Mutating a minibinder against gamma-glutamylcyclotransferase

The target was a gamma-glutamylcyclotransferase from Cytophagales, or possibly one domain of it.

Target sequence: MKKQANYLFVYGTLMRGFNNPFAATLRKHSSFAGLGHFTGELYRISWYPGALYLPKSTTSVHGEVYKLIHFETLIEQLDLYEEIDSNEAQSLYIRREVPVMTERQEVISCWTYLYNQPVLAADLIPSGRFTA

Starting binder sequence: MALVKIRPDDFSEEGRRETIESARELTEKVKNGEAEGYSREELIEFSDDLRGYIKGGRAKNGERYQSELEEMSRLVKELNQARRKAFEEVR

Predicted complex (target, then binder):
């Protein structure tokens, strides 16, 4: 399905229940559209997680889907928070579209911030669900 | 020397100074070929901690300490580049 609106999937500190100005900015410029997951792996990097999109994985990354209202304003601020760099190899995350399966059994193409630095196997979160 | 543990919630003057100085010293050592004193995993863990400190600083302190946080951001990128070279990542 061609996306008519921009959706963002978040799986870390931008989710509900996290208290920071960037999560507040997300909620100010979007509406919650439900829960979902994509196939991949989730890692605990520091106080924040990082996810890899791995379409052949047996594991999933779980999170929240938001319908973006003020895309350009919001995405600029989130890209700064997620440390997108003009040199992609230096970016902490890269923003990509992934197919997200929702609780309504729909696949929605969502923007998400995929981790772009090395991961360590010992940091894997087997459940694919991030908690503080 | 052993890697200094970054205190992720310590934005005192001393905490910020120690964090920047540790990042500068480690980055210079790895750029000068002294990476063999550290494992690849230790350098990745330090980079993760430094990035966490920077993100926490931006998230919790508004625009305070911007120049120090920006310098730390430049240092972590230099460290990562030096680590990739030292361990021949993506060559």
């Amino acid at each position: 399905m061609k996306k008519q609106a921009n959706y963002l999937f978040v799986y870390g500190t931008l989710m509900r229940g996290f208290n920071n100005p960037f999560a507040a900015t997300l909620r100010k410029h979007s509406s919650f559209a439900g829960l979902g997951h994509f196939t991949g792996e989730l890692y605990r990097i520091s106080w924040y997680p990082g996810a890899l999109y791995l379409p052949k994985s047996t594991t999933s990354v779980h999170g929240e889907v938001y319908k973006l209202i003020h895309f350009e304003t919001l995405i600029e601020q989130l890209d700064l928070y997620e440390e997108i760099d003009s040199n992609e190899a230096q970016s902490l995350y890269i923003r990509r579209e992934v197919p997200v399966m929702t609780e309504r059994q729909e696949v929605i193409s969502c923007w998400t911030y995929l981790y772009n630095q090395p991961v360590l196997a010992a940091d894997l979160i087997p459940s694919g669900r991030f908690t503080a | 020397m052993a890697l200094v543990k970054i205190r992720p919630d310590d934005f005192s003057e001393e905490g910020r100074r120690e964090t920047i100085e540790s990042a500068r010293e480690l980055t210079e050592k790895v750029k000068n070929g002294e990476a063999e004193g550290y494992s690849r995993e230790e350098l990745i863990e330090f980079s993760d901690d430094l990035r966490g400190y920077i993100k926490g600083g931006r998230a919790k302190n508004g625009e305070r300490y911007q120049s120090e946080l920006e310098e730390m951001s430049r240092l972590v990128k230099e460290l990562n580049q030096a680590r990739r070279k030292a361990f021949e990542e993506v060559r």

All structures and outcomes here came from a prediction model rather than measurement, and real binding may differ.

The first trial gave the binder glutamate in place of Asp48 and tyrosine in place of Lys55. Asp48 had touched target Ile45 and hydrogen-bonded to Tyr115. Lys55 had lain against target Trp47, Tyr48 and Tyr81, with a salt bridge to Glu82. According to the prediction, the mutations made the binder far worse at holding the target. No reliable pose emerged, perhaps because tyrosine cannot reproduce lysine's flexible stem and charged tip.

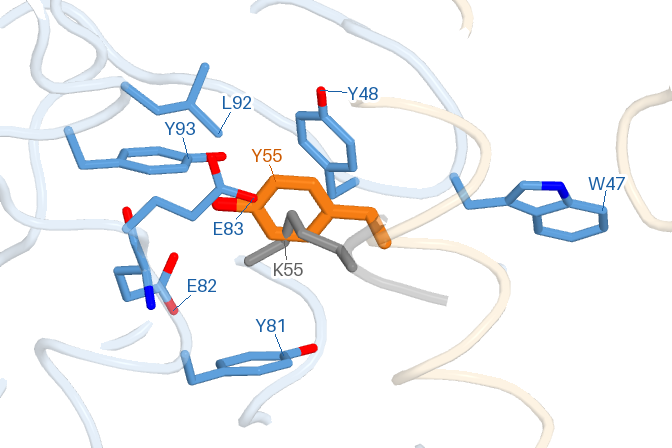
Tyrosine in place of Lys55 near target Trp47, Tyr81 and Glu82, with the old side chain gray, the new one orange and target residues blue. In every panel, a dashed line is a polar contact in that particular model; the discussion ignores those that don't recur across predictions.

The second trial put lysine in place of Arg51, serine in place of Ala59 and asparagine in place of Gln81. Arg51 had formed a salt bridge with target Glu83, hydrogen-bonded to the Gln90 backbone and touched Leu92; the others only grazed the target. Predicted affinity fell sharply. The model could not place this variant with confidence, so keeping a positive charge at 51 had not been enough.

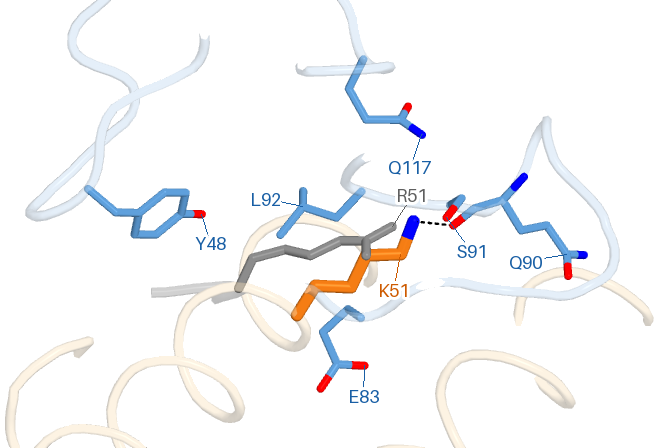
Lysine in place of Arg51 near target Glu83, Gln90 and Leu92.

Next came alanine in place of Glu41, serine in place of Asp48 and proline in place of Ala59. Glu41 had rested on target Leu120, Asp48 had met Ile45 and Tyr115, and Ala59 had brushed Pro21, Phe22 and Tyr81. This combination was predicted to hurt binding badly. The pose was uncertain, and since Ala59 lay in the second helix, a helix-breaking proline was a plausible cause.

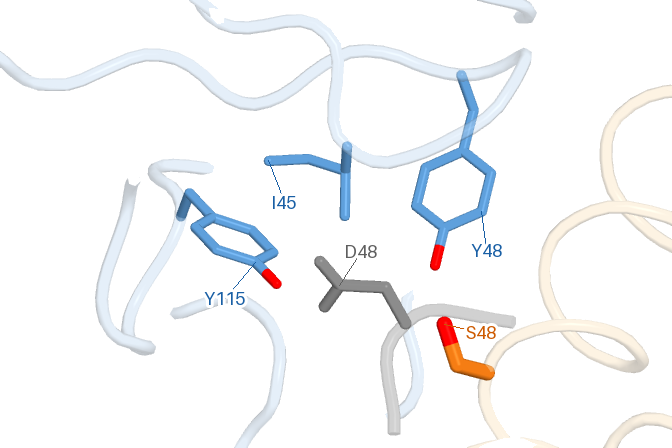
Serine in place of Asp48 near target Ile45, Tyr48 and Tyr115.

The fourth trial used phenylalanine in place of Asp48 and leucine in place of Glu63. Asp48, despite its hydrogen bond, had sat near the like charge of target Asp123, while Glu63, in a loop, had no lasting contact. The modelled complex bound more tightly than the starting design, and this variant became the running best. In a shifted pose, Phe48 lay against target Ile45 and Ser46, Leu63 reached Phe22, and binder Arg58 settled on Phe22, Leu80 and Tyr81. Binder Ile44 and Glu45 left target Leu120. Relief of charge repulsion and new nonpolar contact may both have helped.

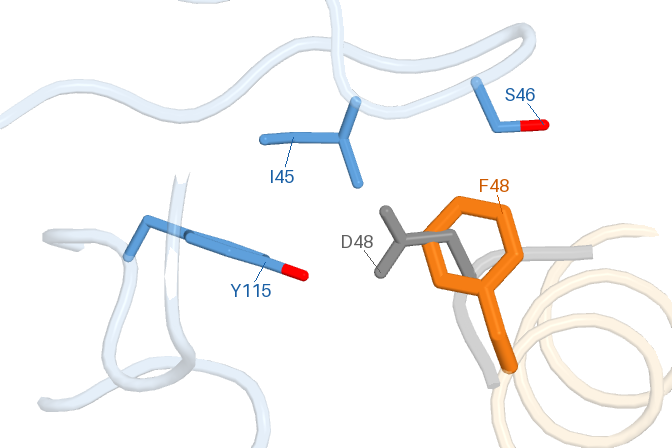
Phenylalanine in place of Asp48 near target Ile45, Ser46 and Tyr115.

The fifth trial put serine in place of Lys55 and leucine in place of Ala59. Lys55 still spanned the target's aromatic residues and Glu82, and Ala59 now nestled against target Asn20, Trp47 and Tyr81. The variant was expected to fall far short of the running best. It had no dependable pose. Serine was probably too short to stand in for lysine, and leucine may have crowded a snug site.

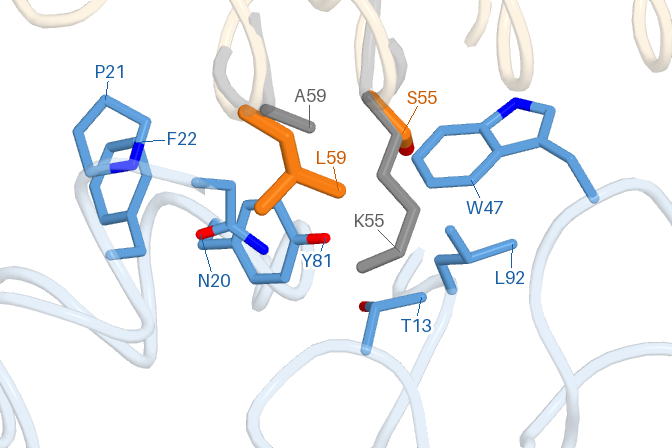
Serine in place of Lys55 and leucine in place of Ala59 near target Asn20, Trp47 and Tyr81.

The sixth trial put aspartate in place of Phe48, which touched target Ile45 and Ser46, and glutamate in place of Gln66, which touched target Leu80. The prediction made this binder much worse at holding the target. Both new residues made only glancing contact, and binder Leu63 lost target Phe22, although binder Arg51 regained its salt bridge to Glu83. Extra negative charge probably suited this acidic surface poorly.

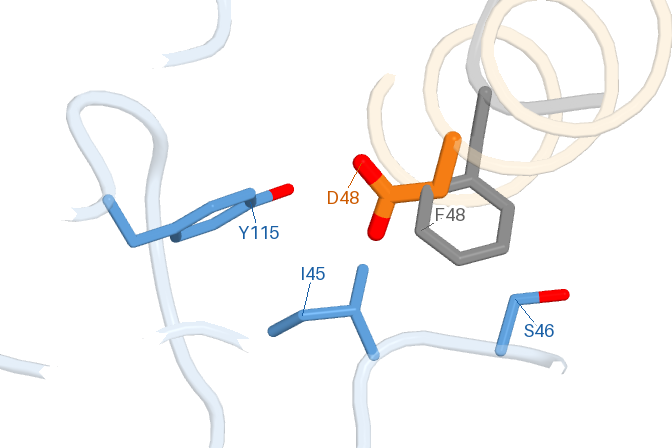
Aspartate in place of Phe48 near target Ile45, Ser46 and Tyr115.

Threonine in place of Ile54, phenylalanine in place of Gly62 and proline in place of Ser73 followed. Ile54 had grazed target Glu83, Gly62 had skimmed Pro21 and Phe22, and Ser73 had hydrogen-bonded to Glu83. Computed affinity dropped steeply. No credible pose remained; proline may have disturbed the third helix, or the loop may have needed glycine's flexibility.

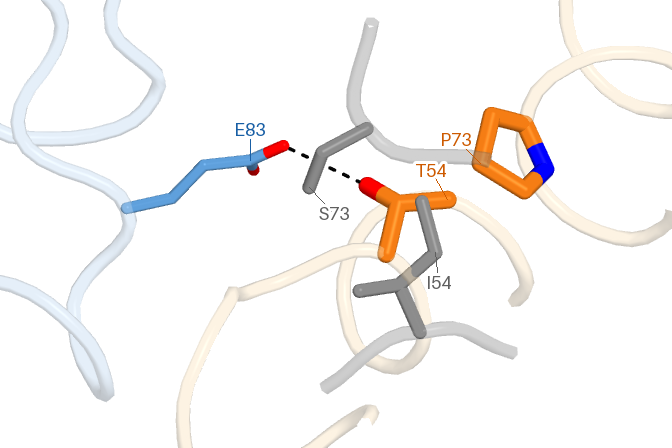
Threonine in place of Ile54 and proline in place of Ser73 near target Glu83.

The eighth trial combined alanine in place of Gly56, asparagine in place of Ser73 and glutamine in place of Lys77. Gly56 had brushed target Trp47, Ser73 had bonded to Glu83, and Lys77 had touched Gln90 and formed a salt bridge with Asp85. These mutations were predicted to harm binding severely. The complex could not be modelled reliably, and the lost charge opposite target Asp85 was one possible reason.

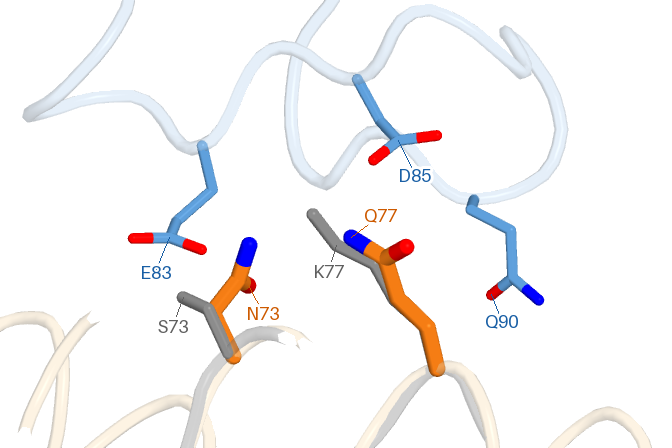
Glutamine in place of Lys77 and asparagine in place of Ser73 near target Glu83, Asp85 and Gln90.

The ninth trial put glutamine in place of Arg51, then hydrogen-bonded to the target's Gln90 backbone, and isoleucine in place of Lys77, the partner of target Asp85. The modelled complex bound far less tightly than the running best. Its pose was unresolved. Both mutations removed positive charge facing an acidic target loop, which may have mattered.

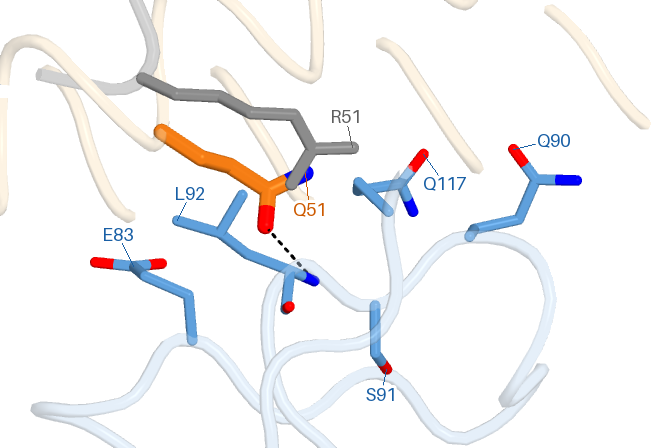
Glutamine in place of Arg51 near target Glu83, Gln90 and Leu92.

The tenth trial used isoleucine in place of Arg58 and lysine in place of Ser73. Arg58 had lain across target Phe22, Leu80 and Tyr81, and both old residues had engaged Glu83. The variant was expected to fall short of the running best. Ile58 kept target Phe22 and Leu80 but lost Tyr81 and the salt bridge, while Lys73 found no steady partner. The losses at target Glu83 may have outweighed new packing on Leu120.

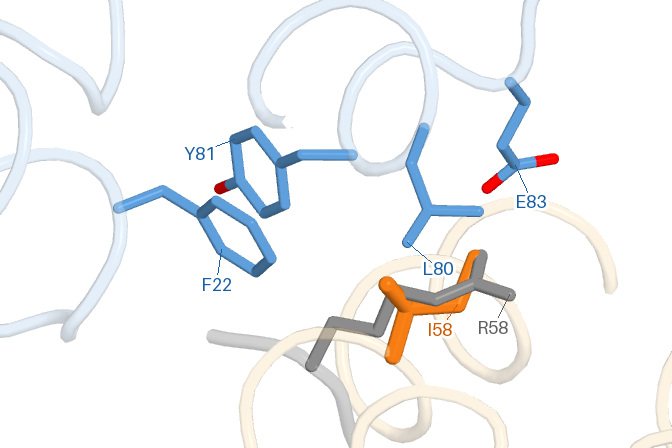
Isoleucine in place of Arg58 near target Phe22, Leu80, Tyr81 and Glu83.

Then came glutamate in place of Ile54, asparagine in place of Ser73 and isoleucine in place of Lys77. The first two old residues had bordered target Glu83, and Lys77 had paired with Asp85. According to the prediction, the binder held the target far more weakly. No trustworthy pose was found, possibly because an acid had been added and a base removed beside negative target residues.

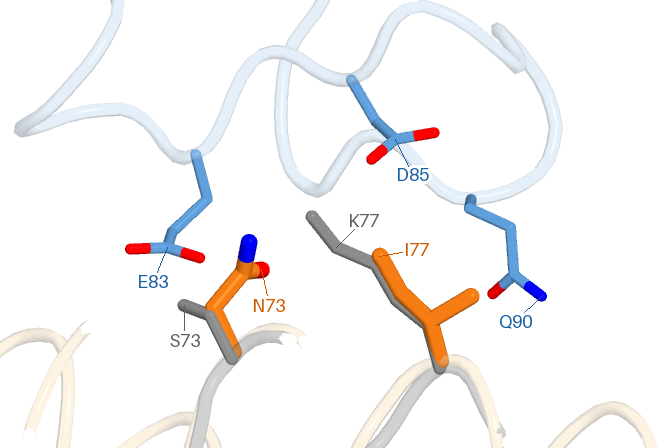
Isoleucine in place of Lys77 and asparagine in place of Ser73 near target Glu83, Asp85 and Gln90.

The twelfth trial put serine in place of Phe48, histidine in place of Arg51 and glutamate in place of Gln81. Phe48 had touched target Ile45 and Ser46, Arg51 had bonded to the Gln90 backbone, and Gln81 had grazed Gln90. Predicted affinity increased, and this variant became the running best. The pose shifted again. Ser48 touched target Ile45 and hydrogen-bonded through its backbone to Tyr48. His51 hydrogen-bonded to target Glu83 and lay against Leu92, while Glu81 made no lasting contact. Binder Ile44 and Glu45 returned to target Leu120, though binder Arg58 lost its salt bridge. Smaller side chains may have let the second helix seat better, but no mutation could be credited alone. Serine at 48 had also appeared in the third trial, suggesting that its companions there were the problem.

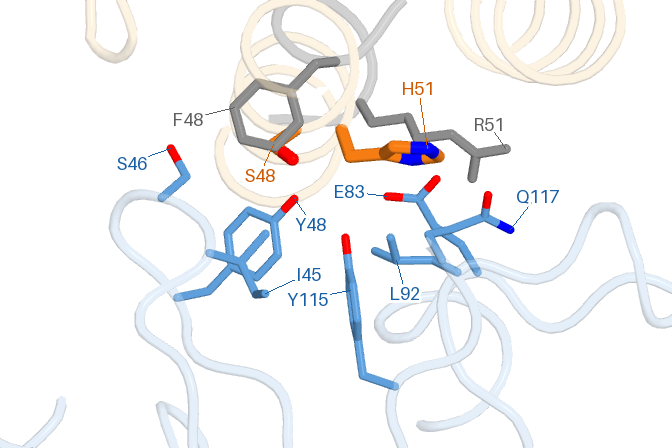
Histidine in place of Arg51 and serine in place of Phe48 near target Ile45, Tyr48, Glu83 and Leu92.

The thirteenth trial used proline in place of Glu13, alanine in place of Lys29 and isoleucine in place of Met72, none of which had steadily touched the target. Predicted binding was essentially unchanged, and the running best stood. The new residues also stayed clear of the target, which probably explained the tolerance.

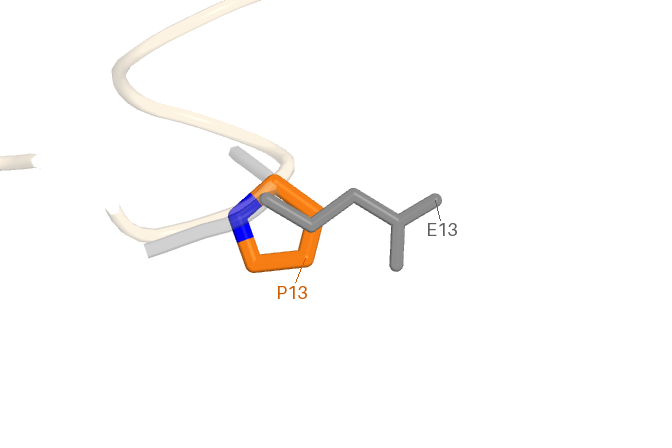
Proline in place of Glu13, with no target residue close enough to draw.

Next were arginine in place of Glu45, which rested on target Leu120, and aspartate in place of Glu68, which had no stable contact. The modelled complex bound about as tightly as the running best, which was retained. Arg45 kept target Leu120 and added a salt bridge to Asp123. Exposed salt bridges often yield little because water competes for both charges, as it may have here.

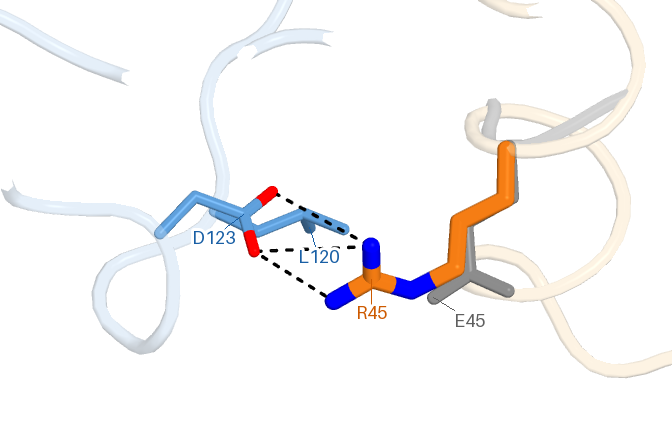
Arginine in place of Glu45 near target Leu120 and Asp123.

The fifteenth trial put isoleucine in place of His51, tryptophan in place of Gly52 and leucine in place of Lys77. His51 had bonded to target Glu83, the Gly52 backbone to Trp47, and Lys77 to Asp85. The variant was expected to fall well below the running best. It docked differently, with Ile51 on target Leu80 and Tyr81, Trp52 on Glu83, and Leu77 by Pro21, Phe22, Thr25 and Gln77. Lost polar pairings and bulk where glycine had sat probably disfavored the earlier pose.

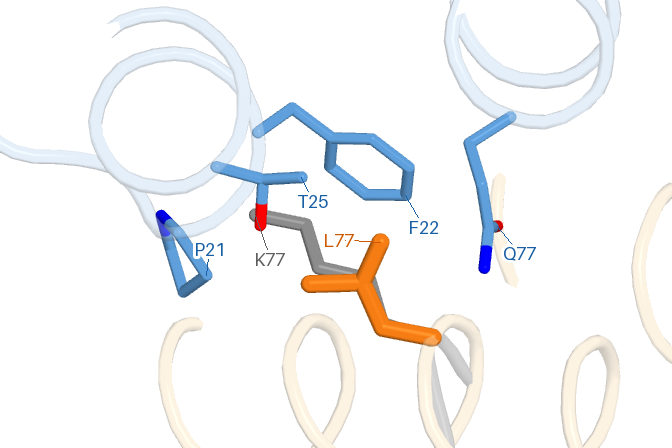
Leucine in place of Lys77 near target Pro21, Phe22, Thr25 and Gln77.

The sixteenth trial combined lysine in place of Val4, leucine in place of Pro8 and arginine in place of Glu45. Val4 had no steady contact, Pro8 had brushed target Trp47, and Glu45 had touched Leu120. The prediction left the binder about equally able to hold the target, so nothing was carried forward. Leu8 packed against target Trp47 and Arg45 paired with Asp123, perhaps too peripherally to matter.

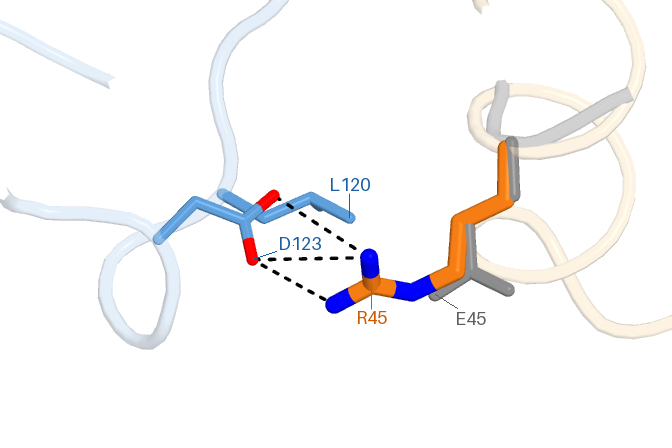
Arginine in place of Glu45 beside target Leu120 and Asp123.

The seventeenth trial used alanine in place of Lys29, arginine in place of Glu45 and glutamate in place of Ser67. Only Glu45 had steadily touched the target, at Leu120. Computed affinity was about the same, and the running best remained. Arg45 again reached target Asp123 without evident benefit, while the other two stayed off the interface.

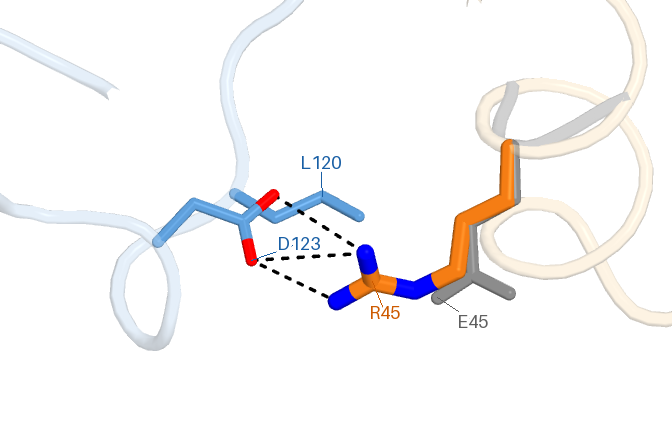
Arginine in place of Glu45, shown with target Leu120 and Asp123.

The best design overall came from the twelfth trial, with Ser48, His51, Leu63 and Glu81 distinguishing it from the start. It had a confidently modelled interface and was predicted to bind far better than the starting design.

Final binder sequence: MALVKIRPDDFSEEGRRETIESARELTEKVKNGEAEGYSREELIEFSSDLHGYIKGGRAKNGLRYQSELEEMSRLVKELNEARRKAFEEVR

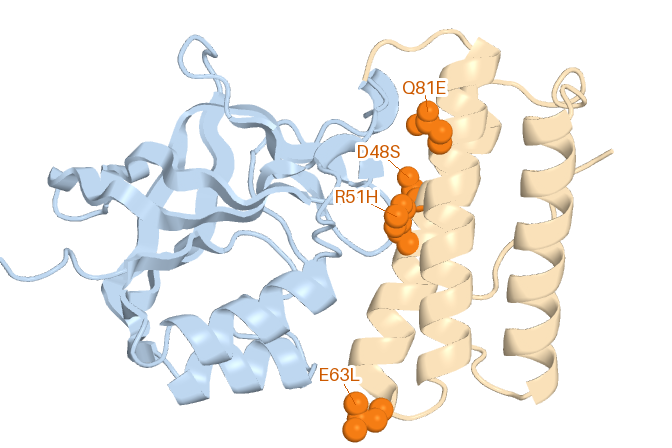
The final complex, with the target pale blue, the binder pale orange and side chains that differ from the start as orange spheres.

The predictions favored a binder whose second helix covered the target's nonpolar patches and offered polar partners to its acids. Binder Glu41, Ile44 and Glu45 covered target Leu120. Position 48 did best uncharged, histidine at 51 suited target Glu83 and Leu92, and glycine at 52 lay close to Trp47. Long, basic side chains were favored at 55, against the target's aromatic residues and Glu82, and at 77, opposite Asp85. Binder Arg58 and the small Ala59 covered target Phe22. Because mutations always came in groups, these preferences remained inferences. The predictions argued against replacing Lys55 or Lys77, adding acids at 48 or 54, placing bulk at 52 or 59, and putting proline in the contacting helices, while extra contacts at the rim brought no clear gain.